# Substitutions in a minibinder against a bacterial Sel1 repeat protein

The target is a bacterial Sel1 repeat family protein: MSDIGMDLASGIAAFEAKEFAKALKLLSPLAEQGDPQSQYRMAIMYQNGLGLVKNELLAFKWMRAAADQGLALAQHGLGFMYLNGECAAKDPAQAARWFRLAAQQGLAGSQQTLGMMYEHGLGVGRDEAEARKWYQLARGGN

The starting design is a 66-residue minibinder: MKLNTENMSKEHKEMLGFNLIKFAKKMLKELYKKRAKYGPGDKRTEELIKFYSDLLIQSIEILEKL

The predicted pose of the binder on its target:
């Protein structure tokens, strides 16, 4: 296992153990090097002030970087930033766009959220058939 | 609508639950302002209050089961 792989695993373990100062030390260099798992967790730490001072601009920067690399959890998280107007100006249309990318990767929570958005016309035109399609995919294709 | 979390990691359930709680609370706050100002006669407003109340309860339940 490479040193980078061991550092990533250790950083994720520290994050999961809520040892955020340790997680920051291990994940920050990996995020700067482009690791999307590290970028995603840096975004969560900045968004919530975990082990560092809360910074919504940096939270958005790191979430967007991870989302641009196709990490489905980051695309989902960015979608919520736009949906809630947290770390980004509220923009349900942009939220739907990012949820769709994560949903197309099979992320059940994004499929369910996108279905809700079509059902109620949030950022997209109301479309009950499209909502049903996404809800069915979230249930495993029944 | 019923949230299905069977195919979600713990990390994903946490993100979904916390973000939907925030969203539902914001929507309910605006809907209750509308109801307080104009009364409880608007059918669409009452339907949305019910929807977001159910969403809020389900989102809290996601986090309670972790």
């Amino acid at each position: 296992m490479s040193d980078i792989g061991m550092d990533l695993a250790s950083g994720i373990a520290a994050f999961e153990a809520k040892e955020f100062a340790k997680a920051l030390k291990l994940l920050s260099p990996l995020a700067e090097q482009g690791d999307p798992q590290s970028q995603y967790r840096m975004a969560i730490m900045y968004q919530n002030g975990l082990g560092l001072v809360k910074n919504e601009l940096l939270a958005f920067k790191w979430m967007r970087a991870a989302a641009d690399q196709g990490l489905a959890l980051a695309q989902h998280g960015l979608g919520f930033m736009y949906l809630n107007g947290e770390c980004a100006a509220k923009d349900p249309a942009q939220a739907a766009r990012w949820f769709r990318l994560a949903a197309q990767q099979g992320l059940a929570g994004s499929q369910q959220t996108l279905g809700m958005m079509y059902e109620h016309g949030l950022g997209v035109g109301r479309d009950e058939a499209e909502a049903r399609k996404w809800y069915q995919l979230a249930r495993g294709g029944n | 609508m019923k949230l299905n979390t069977e195919n979600m990691s713990k990390e994903h359930k946490e993100m979904l639950g916390f973000n939907l709680i925030k969203f539902a609370k914001k929507m309910l706050k605006e809907l209750y302002k509308k109801r307080a100002k104009y009364g409880p006669g608007d059918k669409r407003t009452e339907e949305l209050i019910k929807f977001y109340s159910d969403l809020l309860i389900q989102s809290i339940e996601i986090l309670e089961k972790l």

All structures and binding outcomes here are computed by a model, and none is measured.

What do M1I and F23I do to the starting design? The binder's loop residue Met1 rests on target Met116 and Tyr135, while Phe23, in its first helix, lies against target Leu83, Met116 and Leu122.

Result: Predicted binding is greatly reduced, and the starting design stays. The model finds no reliable placement for the variant. Isoleucine may cover the hydrophobic patch less well than a phenyl ring, though either substitution could be responsible.

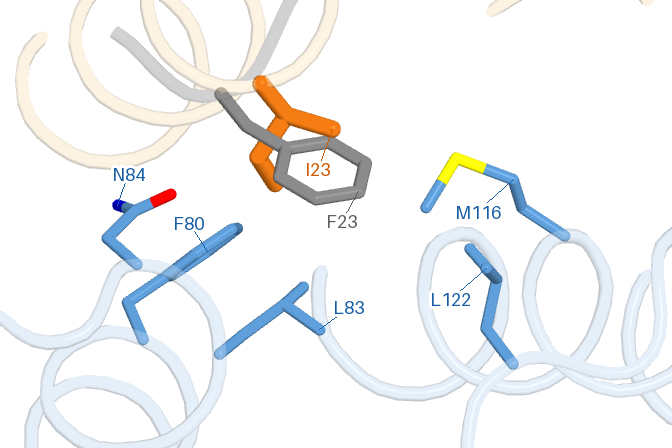
F23I beside target Leu83, Met116 and Leu122, with the old side chain gray, the new one orange and target residues blue. These views use one predicted model apiece and draw its polar contacts as dashes; the text follows the consensus of the predictions, so the two can differ.

How do N4H and M15Q fare? The binder's loop residue Asn4 makes a backbone hydrogen bond to target Gln112, and Met15 in the first helix contacts target Tyr40, His76 and Gly77.

Result: The variant ranks better and becomes the best design so far. His4 leans against target Arg139, Gln15 only grazes target Tyr40 and Ile44, and binder Lys26 loses a hydrogen bond to the backbone of target Asn84. The new arginine contact may help, but the two substitutions share the credit.

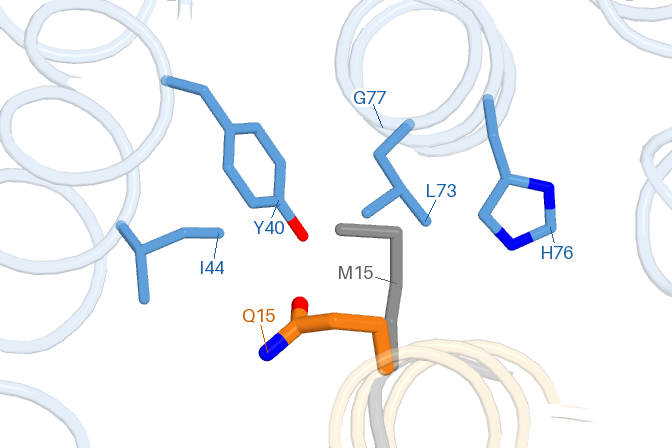
M15Q near target Tyr40, Ile44 and His76.

What happens with L16N and F18Y, both in the first helix? Binder Leu16 touches target Phe80 and Gly109, while Phe18 has no lasting partner on the target.

Result: Predicted binding is improved, and both substitutions are carried forward. Asn16 hydrogen-bonds to target His76, and Tyr18 stays out of contact. Binder Glu14 gains a salt bridge to target Lys18, although backbone hydrogen bonds to target Gln112 and Asn84 disappear. A small amide plausibly suits the polar histidine ring better than leucine does.

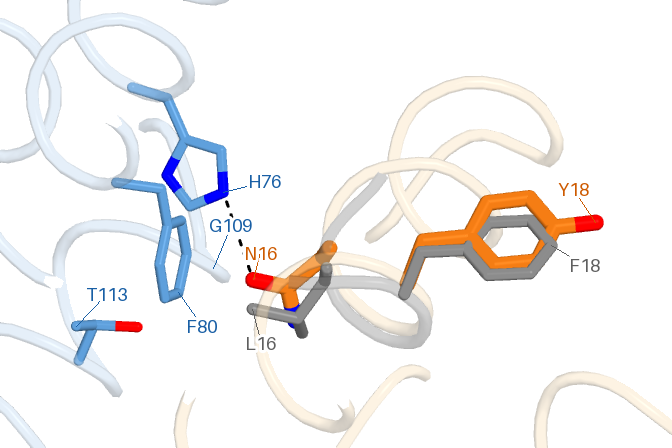
L16N and F18Y, shown with target His76, Phe80 and Gly109.

What is the effect of H4S with L20Y? Binder His4 contacts target Arg139 and makes a backbone hydrogen bond to target Gln112. Leu20, in the first helix, sits against target Phe80.

Result: Predicted binding is essentially unchanged, so neither is kept. Ser4 retains the backbone bond but loses the arginine. Tyr20 still touches target Phe80 and adds hydrogen bonds to target Gln112 and Thr113. The gain and the loss may cancel.

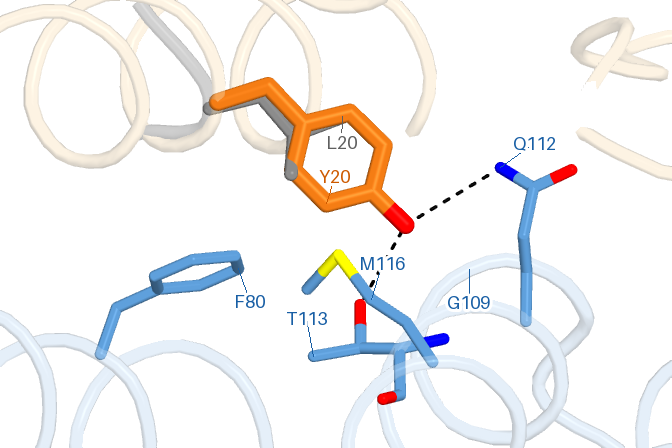
L20Y beside target Phe80, Gln112 and Thr113.

How does the design respond to E11D and R44E? In the binder's first helix, Glu11 forms a salt bridge with target Arg41, close to the like-charged target Glu16. In the second, Arg44 just brushes target His120.

Result: The variant ranks far worse and is set aside. No dependable complex emerges, so contacts cannot explain the drop. The shorter acid, the charge reversal or both could contribute.

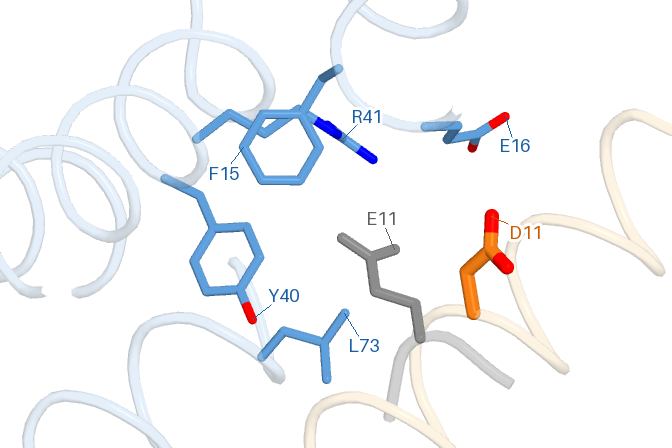
E11D near target Glu16 and Arg41.

What about L3V and F23Y? The binder's loop residue Leu3 touches target Gln112, and Phe23 covers target Leu83, Met116 and Leu122.

Result: The pair is predicted to impair binding severely and is dropped. Both new residues keep the same partners, so the contacts offer little explanation. One possibility is that tyrosine's hydroxyl is costly to place against a nonpolar patch.

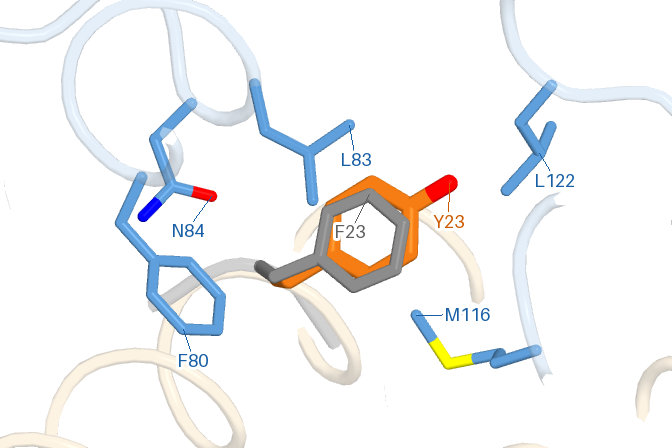
F23Y against target Leu83, Met116 and Leu122.

Where do L20I and K26M leave the design? Along the binder's first helix, Leu20 meets target Phe80 and Lys26 meets target Asn84.

Result: This variant underperforms the best design so far by a wide margin in silico. Both contacts persist, but the binder shifts, its Met8 leaving target Ala108 and its His12 losing target Leu107 and a hydrogen bond to target Gly109. Isoleucine branches close to the backbone and may alter how the helix sits, though the lost lysine could also matter.

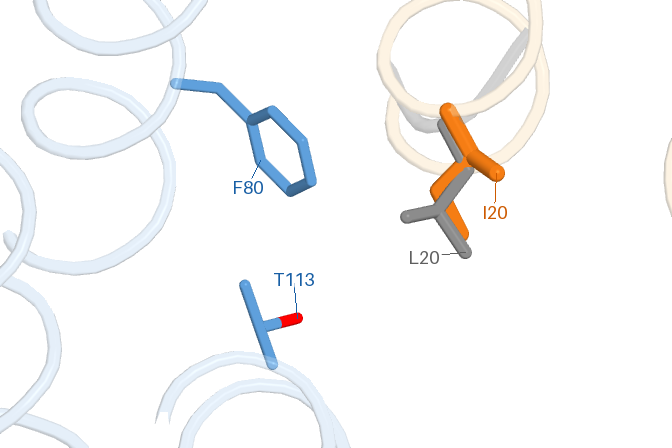
L20I beside target Phe80 and Thr113.

What follows from H12E and Q15A in the first helix? Binder His12 nestles among target Leu73, His76, Leu107 and Gly109, hydrogen-bonding to the glycine's backbone. Binder Gln15 touches target Ile44.

Result: The variant ranks about the same and is not adopted. Glu12 keeps both leucine contacts and hydrogen-bonds to the backbone of target Ala108 and Gly109, while Ala15 hardly reaches the target. Those hydrogen bonds may make up for the missing ring.

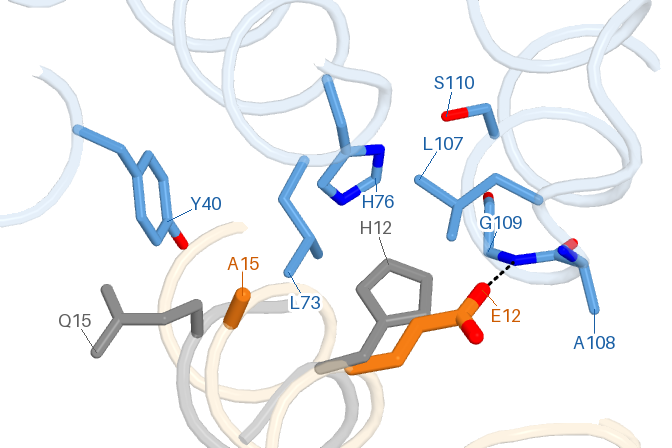
H12E and Q15A with target Tyr40, Leu73, Leu107, Ala108 and Gly109.

What do D54S and E64K do? Asp54 and Glu64 belong to the binder's second helix, and neither is in steady contact with the target.

Result: Predicted binding is improved, making this the best design so far. The new residues do not engage the target either, but binder Tyr52 now rests on target His120 and hydrogen-bonds to it. The effect is probably indirect, perhaps through the binder's more positive charge or a small adjustment of the helix.

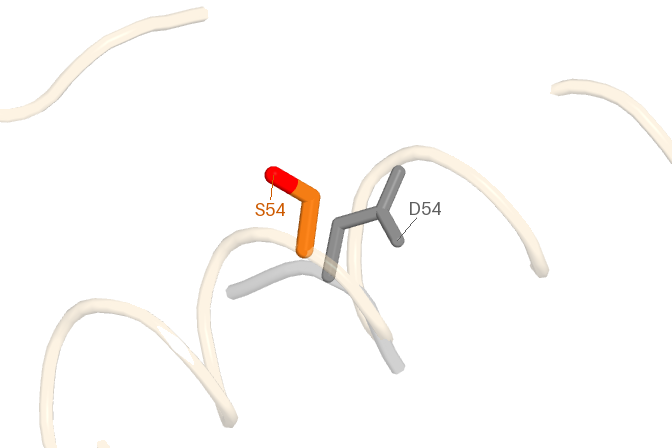
D54S, with no target residue near enough to draw.

How do M27Q and L48K compare? Met27 in the binder's first helix skims target Leu122, and Leu48 in the second lies against target His120.

Result: The variant ranks worse, and neither substitution is kept. Both new side chains lose steady contact with the target, and binder Tyr52 loses its hydrogen bond to target His120. Polar residues here may favor water over the interface.

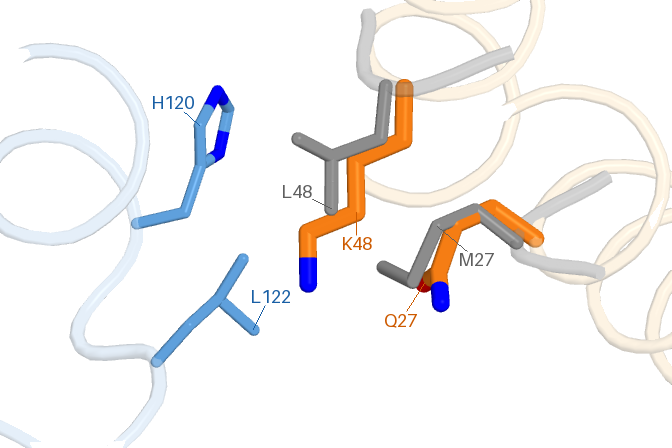
L48K and M27Q near target His120 and Leu122.

What if E11R is combined with F23Y? Binder Glu11 pairs with target Arg41, and binder Phe23 now touches target Leu83 and Leu122.

Result: Predicted binding is sharply reduced, and the pair is discarded. The model cannot settle on a bound arrangement. Arg11 would put a positive charge beside target Arg41, but F23Y has already featured in a large drop, so repulsion need not be the cause.

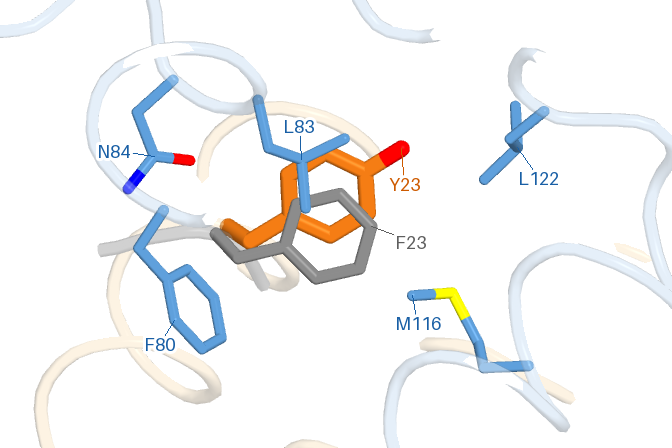
F23Y with target Phe80, Leu83 and Leu122.

What comes of M1I with N19F? Binder Met1 touches target Gln112 and Tyr135, and Asn19 in the first helix touches target Phe80.

Result: The variant underperforms in silico and is left behind. Ile1 keeps only the tyrosine contact. Phe19 spreads across target His76, Gly77 and Phe80, yet binder Tyr52 comes away from target His120. Making room for the ring may cost contacts elsewhere.

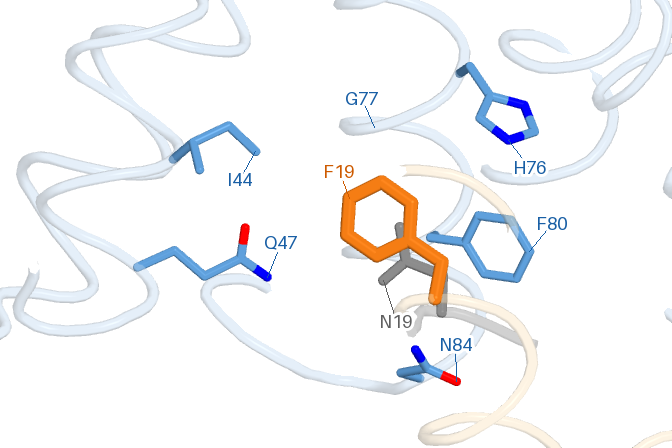
N19F beside target His76, Gly77 and Phe80.

How do M8F and F23N turn out? The binder's loop residue Met8 rests on target Ala108, and its Phe23 on target Leu83 and Leu122.

Result: They rank far worse than the best design so far, with no convincing bound structure. Asparagine is likely a poor match for two leucines. Every variant replacing Phe23 has fallen steeply, although each carries a second substitution.

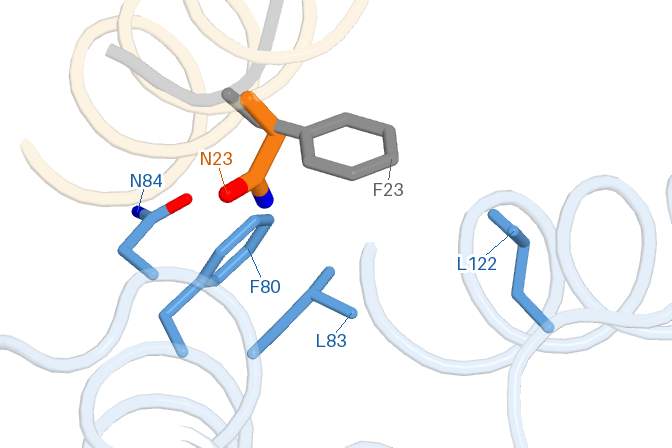
F23N laid onto the earlier design's pose, near target Leu83 and Leu122.

What happens when H4S and H12E come together? Binder His4 touches target Arg139, while binder His12 contacts target Leu73, His76, Leu107 and Gly109.

Result: Predicted binding is reduced, so both histidines stay. Ser4 loses target Arg139, and Glu12 again bonds to the target backbone but gives up target His76. Binder Tyr52 also separates from target His120. Each substitution appeared earlier in a neutral pair, where its partner may have masked a cost.

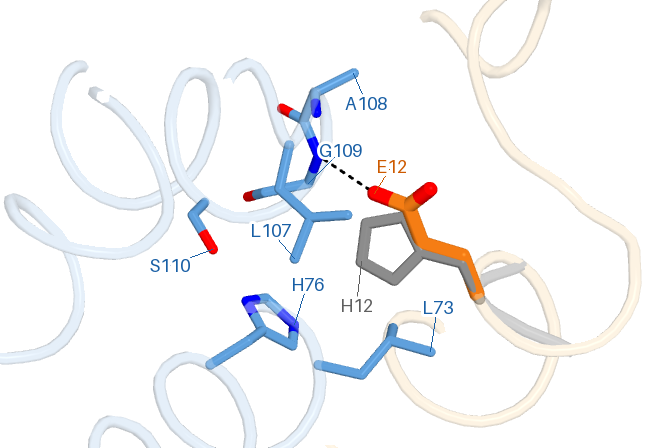
H12E among target Leu73, His76, Leu107 and Gly109.

What does E11D do alongside K26T? Binder Glu11 makes the salt bridge to target Arg41, and binder Lys26 lies along target Asn84.

Result: The pair is predicted to impair binding and is not retained. Asp11 preserves the salt bridge, while Thr26 leaves the asparagine and only brushes target Lys90. Binder Met8 and His12 lose contacts with the target stretch from Leu107 to Gly109, perhaps because the shorter acid tugs the helix out of position.

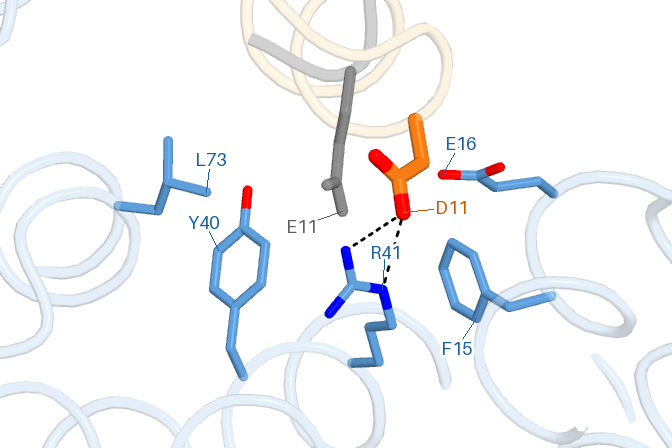
E11D with target Phe15, Glu16 and Arg41.

Where do L20A and R44Y rank? Binder Leu20 contacts target Phe80, and binder Arg44 sits near another positive charge, target Arg126.

Result: They rank far worse, leaving the best design so far in place. The model gives no trustworthy complex. Alanine may be too small to cover the target's phenyl ring, outweighing any relief from charge repulsion, though the tyrosine's own effect is unknown.

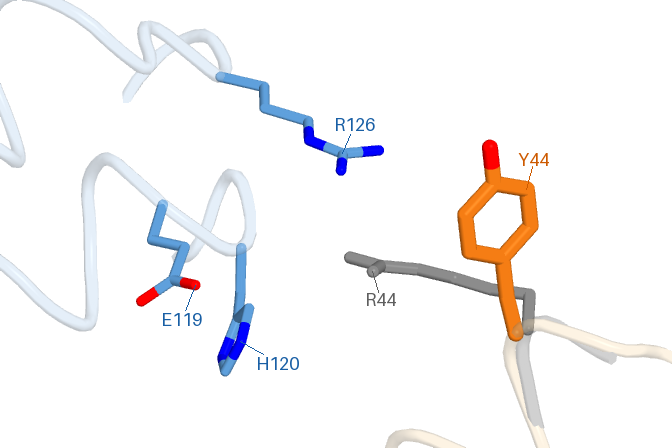
R44Y laid onto the earlier design's pose, near target Glu119, His120 and Arg126.

What changes with K22R and L55F? Lys22 in the binder's first helix forms a salt bridge with target Glu86, and Leu55 in the second touches target Met116.

Result: Predicted binding is greatly reduced, and neither is adopted. Arg22 keeps the salt bridge and Phe55 the methionine contact. New contacts appear elsewhere, but binder Tyr52 loses target His120. The bulkier residues may displace the second helix, though the contacts hardly account for so large a drop.

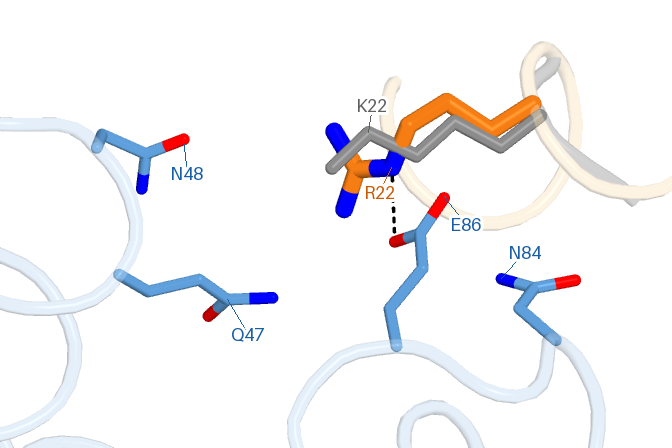
K22R near target Asn84 and Glu86.

How does the binder take L3T and R44W? Its Leu3 lies against target Gln112, and its Arg44 is close to target Arg126.

Result: The variant ranks worse and is dropped. Trp44 settles against target His120 and Arg126, but Thr3 loses contact, and binder Met1 and His4 let go of target Tyr135 and Arg139, respectively. Loosening the loop probably costs more than the tryptophan adds.

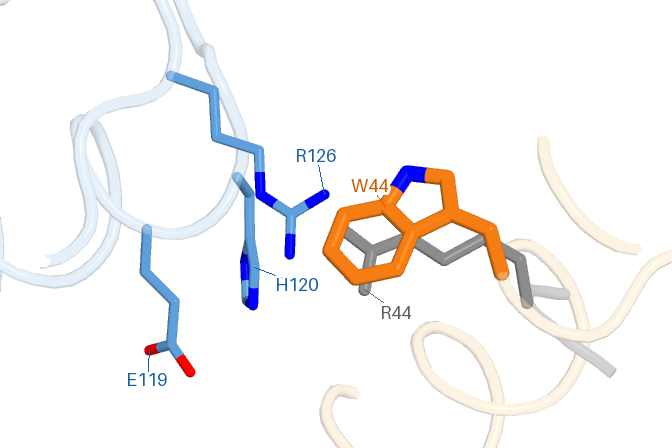
R44W beside target His120 and Arg126.

What is the outcome of E14D and N19D? In the binder's first helix, Glu14 now only grazes target Lys18, and Asn19 rests on target Phe80.

Result: The variant underperforms heavily in silico and is not kept. It has no reliable bound position. A charged aspartate may be unfavorable against the nonpolar ring, but its effect cannot be separated from that of E14D.

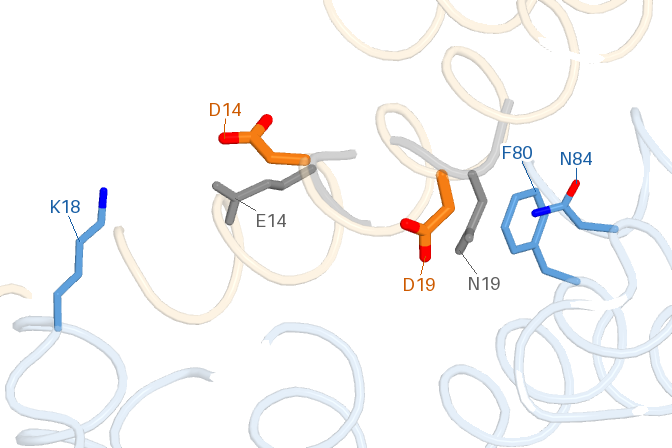
N19D and E14D with target Lys18, Phe80 and Asn84.

The best design overall carries N4H, M15Q, L16N, F18Y, D54S and E64K. It ranks far better than the start, and its interface is predicted with confidence.

Its sequence is: MKLHTENMSKEHKEQNGYNLIKFAKKMLKELYKKRAKYGPGDKRTEELIKFYSSLLIQSIEILKKL

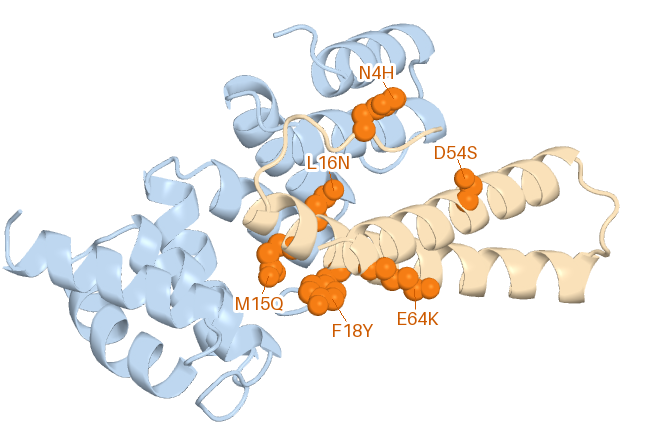
The final complex, with the target pale blue, the binder pale orange and side chains that differ from the start as orange spheres.

Against this target, the predictions favor a hydrophobic center, with binder Phe23 on target Leu83 and Leu122, Leu20 on target Phe80, and Phe51 and Leu55 on target Met116. Tyrosine also appears tolerated at binder position 20. Binder Leu48 and Tyr52 hold target His120, while the binder's loop contributes Met1, Leu3 and His4 around target Gln112, Tyr135 and Arg139.

Around that center they favor matched polar groups. The binder wants an acid at position 11 for target Arg41, lysine at 22 for target Glu86, histidine at 12 for the backbone of target Gly109, and asparagine at 16 for target His76.

Since substitutions always come in pairs here, the cautions are inferences. The predictions argue against replacing binder Phe23, using alanine or isoleucine at 20, putting charge or bulk at 19, and adding new contacts at the expense of the binder's loop or its Tyr52 hydrogen bond to target His120.